# A helical minibinder against a Pseudomonadota DNA-binding protein

The surface covered by the binder lay on a DNA-binding protein from Pseudomonadota. At its centre, a helix presented a small nonpolar patch beside a glutamine and an arginine, and neighbouring strands added further positive charge. The binder had 73 residues and approached this surface with its first and third helices.

Target sequence: MQATEHSAETRRAVPEPQQFPPLESVTRPTVDTAAAAYYLNRKPQTCRAWACLENGPLRPIRISGRLAWPVSELRRVLGVA

Starting binder sequence: MSYIYELKKYLKDIKEDYDPPIDTEEFVSSLYEKYLSILEKVKSEEELEKFLILIEEKFEKIYEKKKKKLKKG

The two are predicted to dock like this:
């Protein structure tokens, strides 16, 4: 066990940019929570809390138990259509 | 205790919204008394929202720790 290797094991990786396509290029009607959080610049946990409490700026739907975030609502909230 | 329903709903949403789905029952059974005690101190929906977010973050930390141990063992 090397004390100097703690930073290597706990090293915080820089998140990879562009894991999600530009919102304007998305053709499907909904996206998952990870994508919605990315587009809104929020934590996924925040989006899930909004879904649970029905208190957020938009409402998702549930498809087979998973949250689906309508792209039209994301565009509306973001002011891009 | 008025927010216990919302906590249960949130834990179900977490379980079903992750891909792959994760088992929140292990988390609940190990930390239930602590979270119920904290939940009783929550007085508004704004506080509840923050509480739910913190619970999920704590769950993720425990879950990632278990994944690391399984990988090593």
């Amino acid at each position: 066990m090397q004390a100097t290797e703690h930073s290597a094991e706990t090293r915080r990786a820089v998140p990879e940019p562009q894991q999600f396509p530009p919102l304007e290029s998305v053709t499907r009607p909904t996206v998952d929570t990870a994508a919605a959080a990315y587009y809104l610049n929020r934590k996924p946990q925040t989006c899930r809390a909004w879904a649970c409490l029905e208190n957020g700026p938009l409402r998702p739907i549930r498809i087979s138990g998973r949250l689906a975030w309508p792209v039209s609502e994301l565009r509306r909230v973001l002011g891009v259509a | 205790m008025s927010y216990i329903y919302e906590l249960k709903k949130y834990l179900k949403d977490i379980k079903e919204d992750y891909d792959p789905p994760i088992d929140t029952e292990e988390f609940v059974s190990s930390l239930y008394e602590k979270y119920l005690s904290i939940l009783e101190k929550v007085k508004s929906e704004e506080e509840l929202e923050k509480f739910l977010i913190l619970i999920e973050e704590k769950f993720e930390k425990i879950y990632e720790k278990k994944k690391k141990k399984l990988k090593k063992g």

Binder helix 1 ran from the patch, formed by target A49, C52 and L53, toward target R48, R62 and L67. Helix 3 reached from target L53 to target Q45. Below, residues belong to the binder unless marked as the target's, and the parent sequence means the best design at the time of each trial. All structures and shifts in binding were computed, and none was measured.

## Trial 1: L48W and E60K

L48W with E60K was predicted to diminish binding greatly. L48 had rested against target L53, and E60 had hydrogen-bonded to target Q45. The variant could not be placed reliably, so crowding by tryptophan and loss of the carboxylate remained only possible causes.

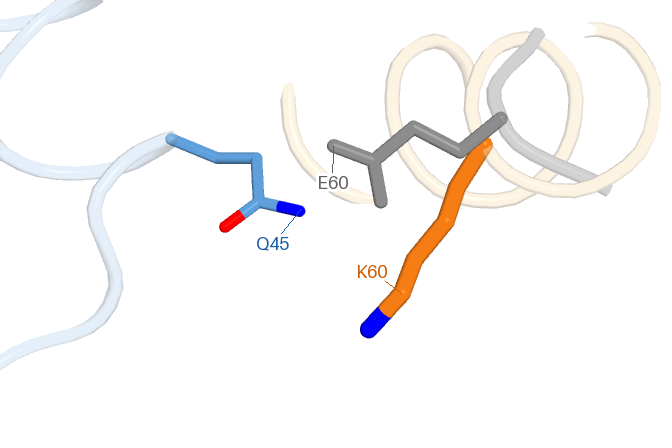
E60K is overlaid on the parent's pose near target Q45, with the old side chain gray, the new one orange and the target residue blue. In every panel, a dashed line is a polar contact in that particular model; some don't hold up in repeat predictions, and the text doesn't count them.

## Trial 2: D17Y and Y18D

Predicted binding fell steeply with D17Y and Y18D. D17 had formed a salt bridge with target R48 and hydrogen bonds to target T33 and the backbone of target L67, while Y18 had also bonded to that arginine. No dependable pose emerged, suggesting that the acid and the ring could not simply trade places.

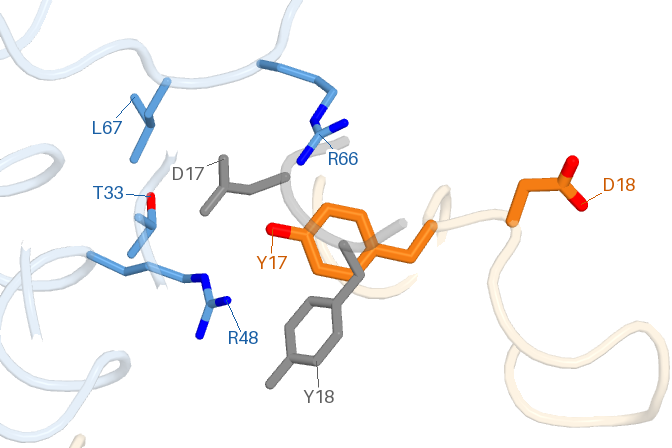
D17Y and Y18D are overlaid on the parent's pose near target T33, R48, R66 and L67.

## Trial 3: E6Y and E16G

Together, E6Y and E16G were predicted to boost binding, and both entered the parent sequence. E6 had touched target L53, whereas Y6 covered target C52 as well, plausibly because a ring suits nonpolar surface better than an acid does. G16 kept little of the contact with target G65. D13 gained contact with target L67, and D19 lost its salt bridge to target R66. Neither change was tested alone.

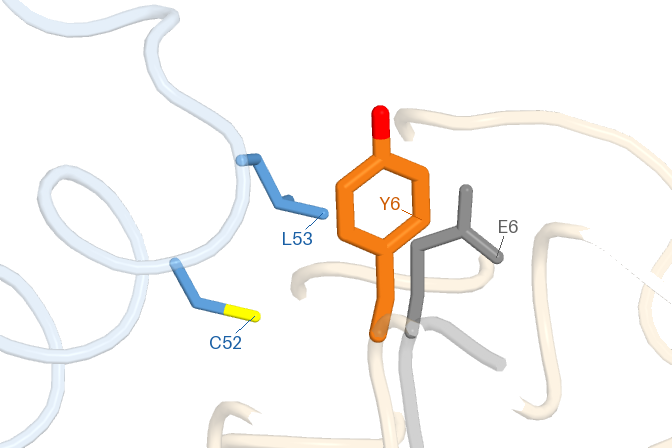
E6Y is shown beside target C52 and L53.

## Trial 4: K9Y and D13W

K9Y and D13W sharply diminished predicted binding. K9 had paired with target E54 and hydrogen-bonded to the backbone of target C52, and D13 had paired with target R62. Bulky neutral rings could supply neither salt bridge, a possible reason why the model found no convincing arrangement.

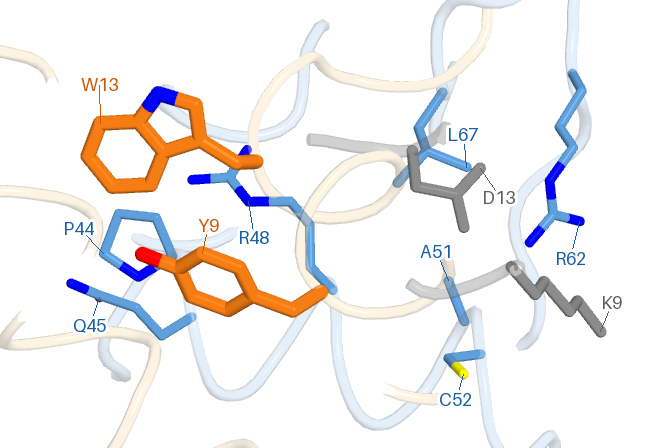
K9Y and D13W are overlaid on the parent's pose near target R48, C52, R62 and L67.

## Trial 5: I14V and E56Q

A large predicted loss of binding followed I14V and E56Q. Position 14 only grazed target R48 before and after. Q56 replaced the salt bridge to that arginine with a neutral hydrogen bond, suggesting that charge mattered here. The contact of I53 with target A49 and the bond from E60 to target Q45 also disappeared.

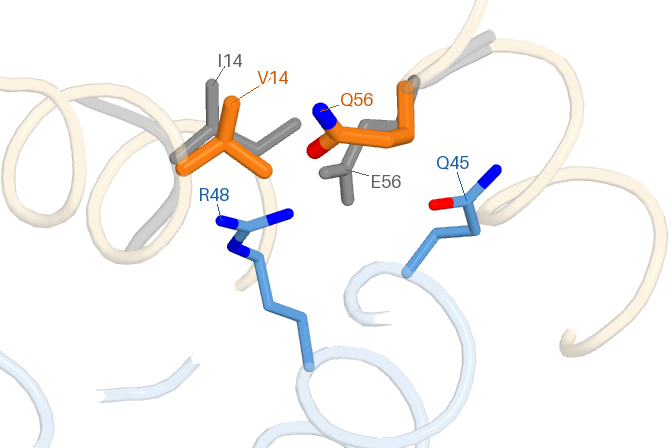
E56Q and I14V appear with target Q45 and R48.

## Trial 6: Y10F and E45K

Y10F and E45K were predicted to boost binding and were carried forward. F10 gave up a hydrogen bond to the backbone of target Q45 but still lay against target R48, A49 and C52. K45 bonded to the backbone of target L53, which E45 had scarcely reached. Either shedding a hydroxyl or adding a donor might have helped. The I53 and E60 contacts lost in trial 5 vanished here too, so they seemed dispensable.

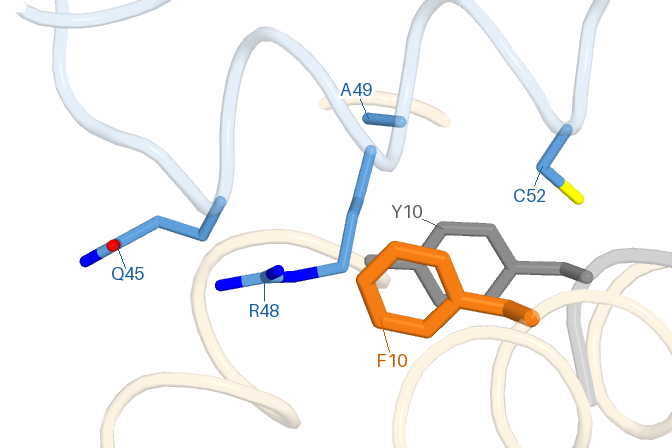
Y10F is shown against target Q45, R48, A49 and C52.

## Trial 7: K9V and I14N

With K9V and I14N, computed binding was greatly diminished. The variant's placement was uncertain, but valine could not reproduce the lysine's bonds to target C52 and E54. Asparagine, a poor helix former, might also have unsettled helix 1.

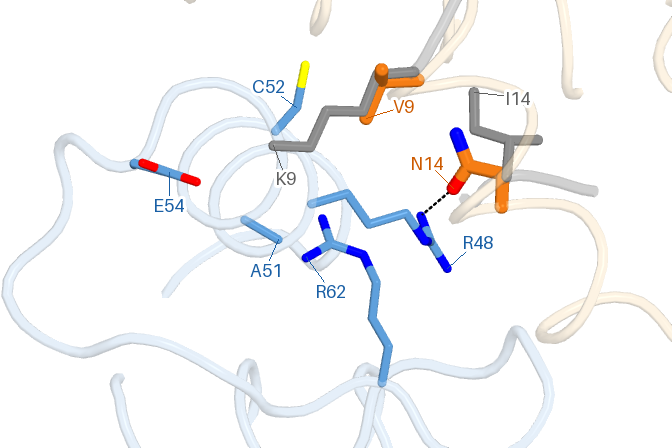
K9V and I14N appear with target R48, C52, E54 and R62.

## Trial 8: K9R and D17H

The changes K9R and D17H were predicted to diminish binding severely. R9 preserved the lysine's contacts. H17 hydrogen-bonded to target R48 but lost the salt bridge and the bonds to target T33 and L67, making it the likelier cause. New bonds from E49 to target W50 and from E60 to target Q45 did not compensate.

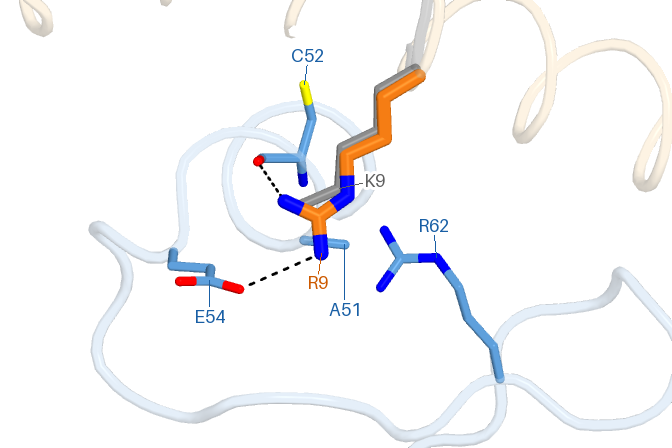
K9R is shown near target C52, E54 and R62.

## Trial 9: L52V and I53R

L52V with I53R left predicted binding far weaker. L52 had nestled against target C52 and L53, which the shorter valine only brushed. R53 bonded to target T46 but left target Q45, which E60 now engaged. Y6, K9 and F10 each lost a contact with the patch, suggesting that a disturbance in helix 3 had loosened helix 1.

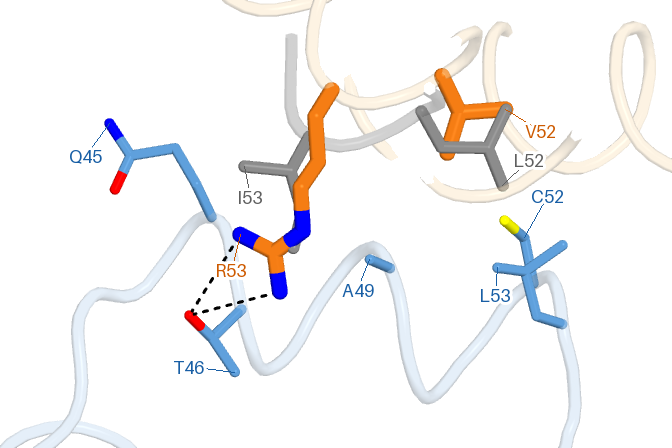
I53R and L52V appear with target Q45, T46, A49, C52 and L53.

## Trial 10: L48D and E49K

Binding was predicted to diminish greatly under L48D and E49K. Both original residues had leaned on target L53, and E49 had hydrogen-bonded to target N55. No reliable pose was obtained, though placing an acid against leucine and reversing the adjacent charge could each have been costly.

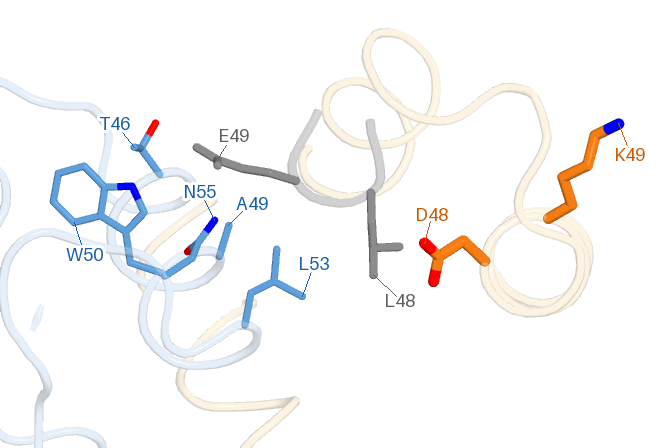
E49K and L48D are overlaid on the parent's pose near target W50, L53 and N55.

## Trial 11: K9R and E57L

K9R and E57L left predicted binding essentially unchanged, and the parent sequence stood. R9 again kept the lysine's contacts, adding one with target R62. L57 traded a salt bridge with target K43 for contact with target Q45, to which E60 also bonded. The apparent tolerance of arginine pointed further toward D17H as the liability in trial 8.

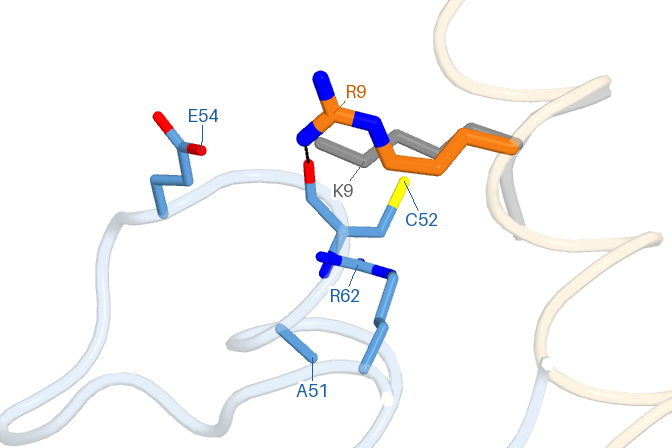
K9R is drawn with target A51, C52, E54 and R62.

## Trial 12: E56D and G73Q

A predicted boost in binding came with E56D and G73Q, and both were retained. The shorter D56 kept the salt bridge to target R48 without lying against it. Meanwhile Y18 hydrogen-bonded to that arginine and D19 regained target R66, although D13 left target L67. Position 73 made no lasting contact in either form, so a better fit around the arginine was the more plausible, if unproven, explanation.

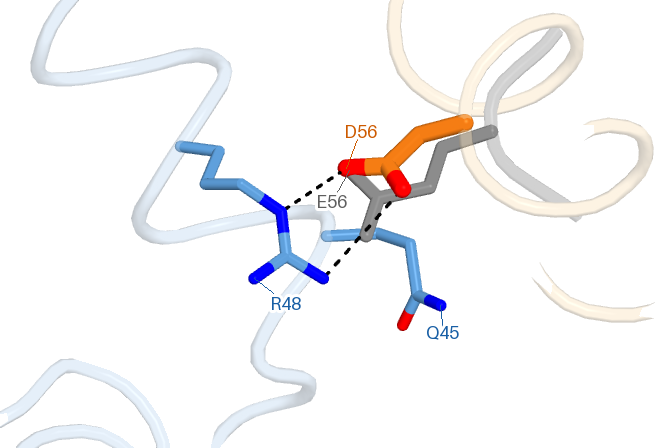
E56D is shown beside target Q45 and R48.

## Trial 13: E25D and K68A

E25D and K68A made no appreciable difference to predicted binding and were not kept. Neither position engaged the target steadily before or after the change.

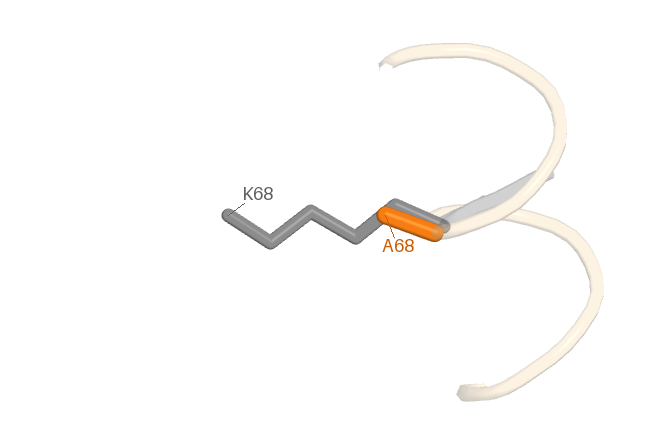
K68A is shown with no target residue close enough to draw.

## Trial 14: E49H and K61I

Predicted binding held level with E49H and K61I, leaving the parent sequence in place. H49 maintained the contact with target L53 and the bond to target N55, and also touched target A49. Position 61 stayed out of the interface. A negative charge at position 49 therefore seemed unnecessary.

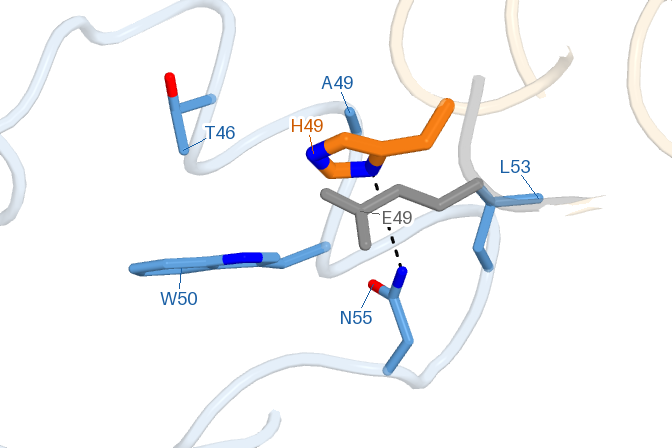
E49H appears with target A49, W50, L53 and N55.

## Trial 15: I14Y and D56Y

I14Y and D56Y were predicted to diminish binding drastically. In the parent sequence, I14 touched target R48 and D56 balanced its charge. Two rings might have crowded the arginine while depriving it of an acidic partner, but there was no trustworthy pose to confirm this.

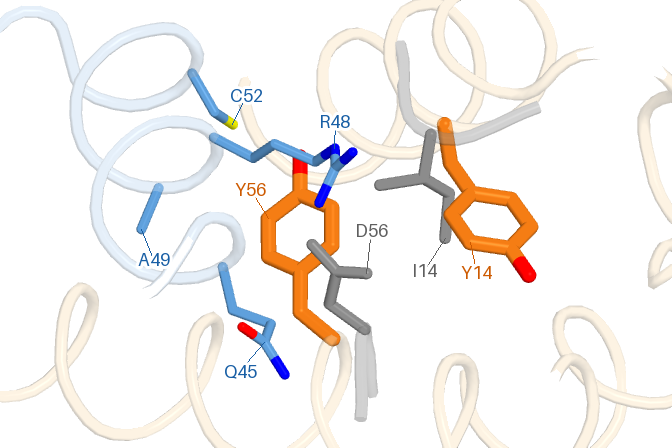
D56Y and I14Y are shown near target Q45, R48, A49 and C52.

## Trial 16: Y6D and D56E

Y6D combined with D56E diminished predicted binding. D6 reached target L53 but no longer target C52. E56 again lay against target R48, and Y18 lost its bond to that residue. Both shifts undid contacts gained in trials 3 and 12, and their costs could not be separated.

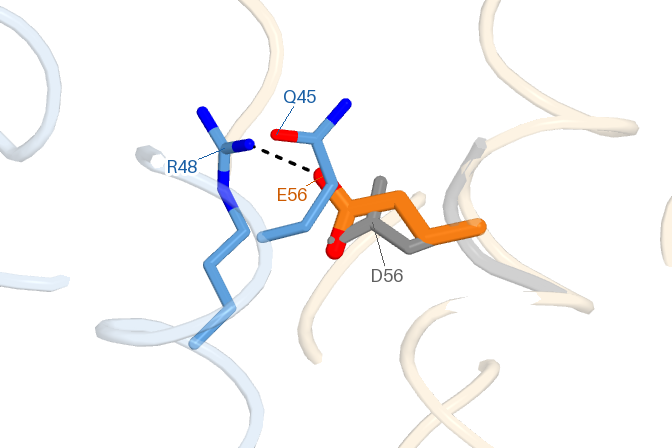
D56E is drawn with target Q45 and R48.

## Trial 17: D17Y and D19W

For D17Y and D19W, the prediction was greatly diminished binding. Y17 kept the hydrogen bonds to target T33 and L67 but had no salt bridge to target R48. W19 lost hold of target R66, and Y18 no longer rested on target R48. Hydrogen bonds alone apparently could not stand in for the two charge pairs.

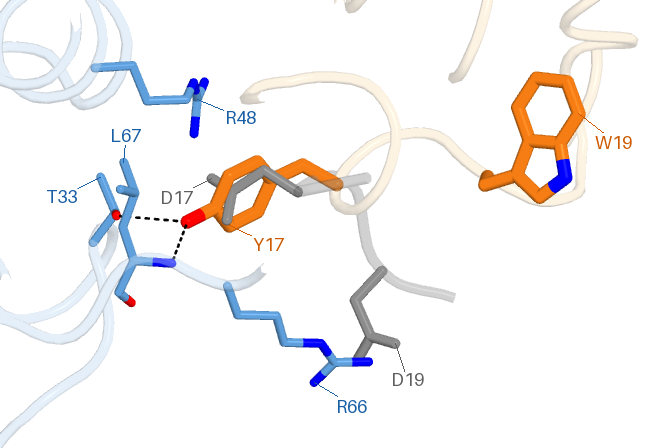
D17Y and D19W appear near target T33, R48, R66 and L67, with the parent overlaid on the variant's pose.

## The final design and what the target favored

The best design emerged in trial 12 and carried E6Y, Y10F, E16G, E45K, E56D and G73Q. Together these changes were predicted to boost binding greatly over the start, and the interface was modelled with confidence.

Final binder sequence: MSYIYYLKKFLKDIKGDYDPPIDTEEFVSSLYEKYLSILEKVKSKEELEKFLILIDEKFEKIYEKKKKKLKKQ

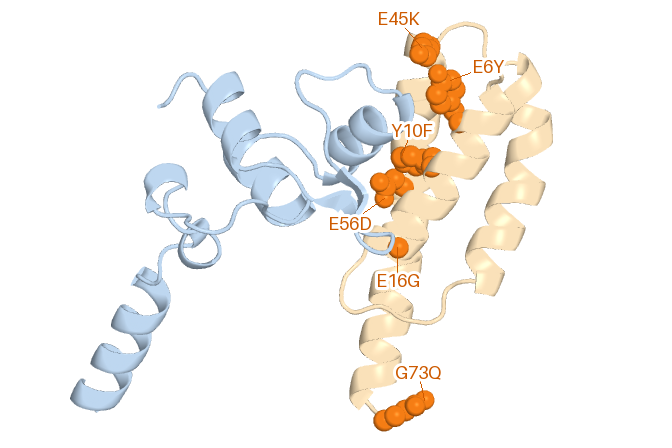
The final complex shows the target in pale blue and the binder in pale orange, with side chains that differ from the start as orange spheres.

The predictions favored nonpolar cover for target A49, C52 and L53, supplied by aromatic rings at binder positions 6 and 10, leucines at 48 and 52, and isoleucine at 53. They also favored acids facing the target's arginines: D17 and D56 at target R48, supported by I14 and Y18, with D13 at target R62 and D19 at target R66. Position 9 suited a long positive side chain, lysine or arginine, able to reach both target E54 and the backbone of target C52.

Histidine at 49, leucine at 57 and several changes away from the interface appeared tolerated. Although paired changes left individual effects uncertain, the predictions consistently disfavored variants that neutralized the arginine-facing acids, removed the charge at 9, or put short or acidic side chains in place of those covering the nonpolar patch.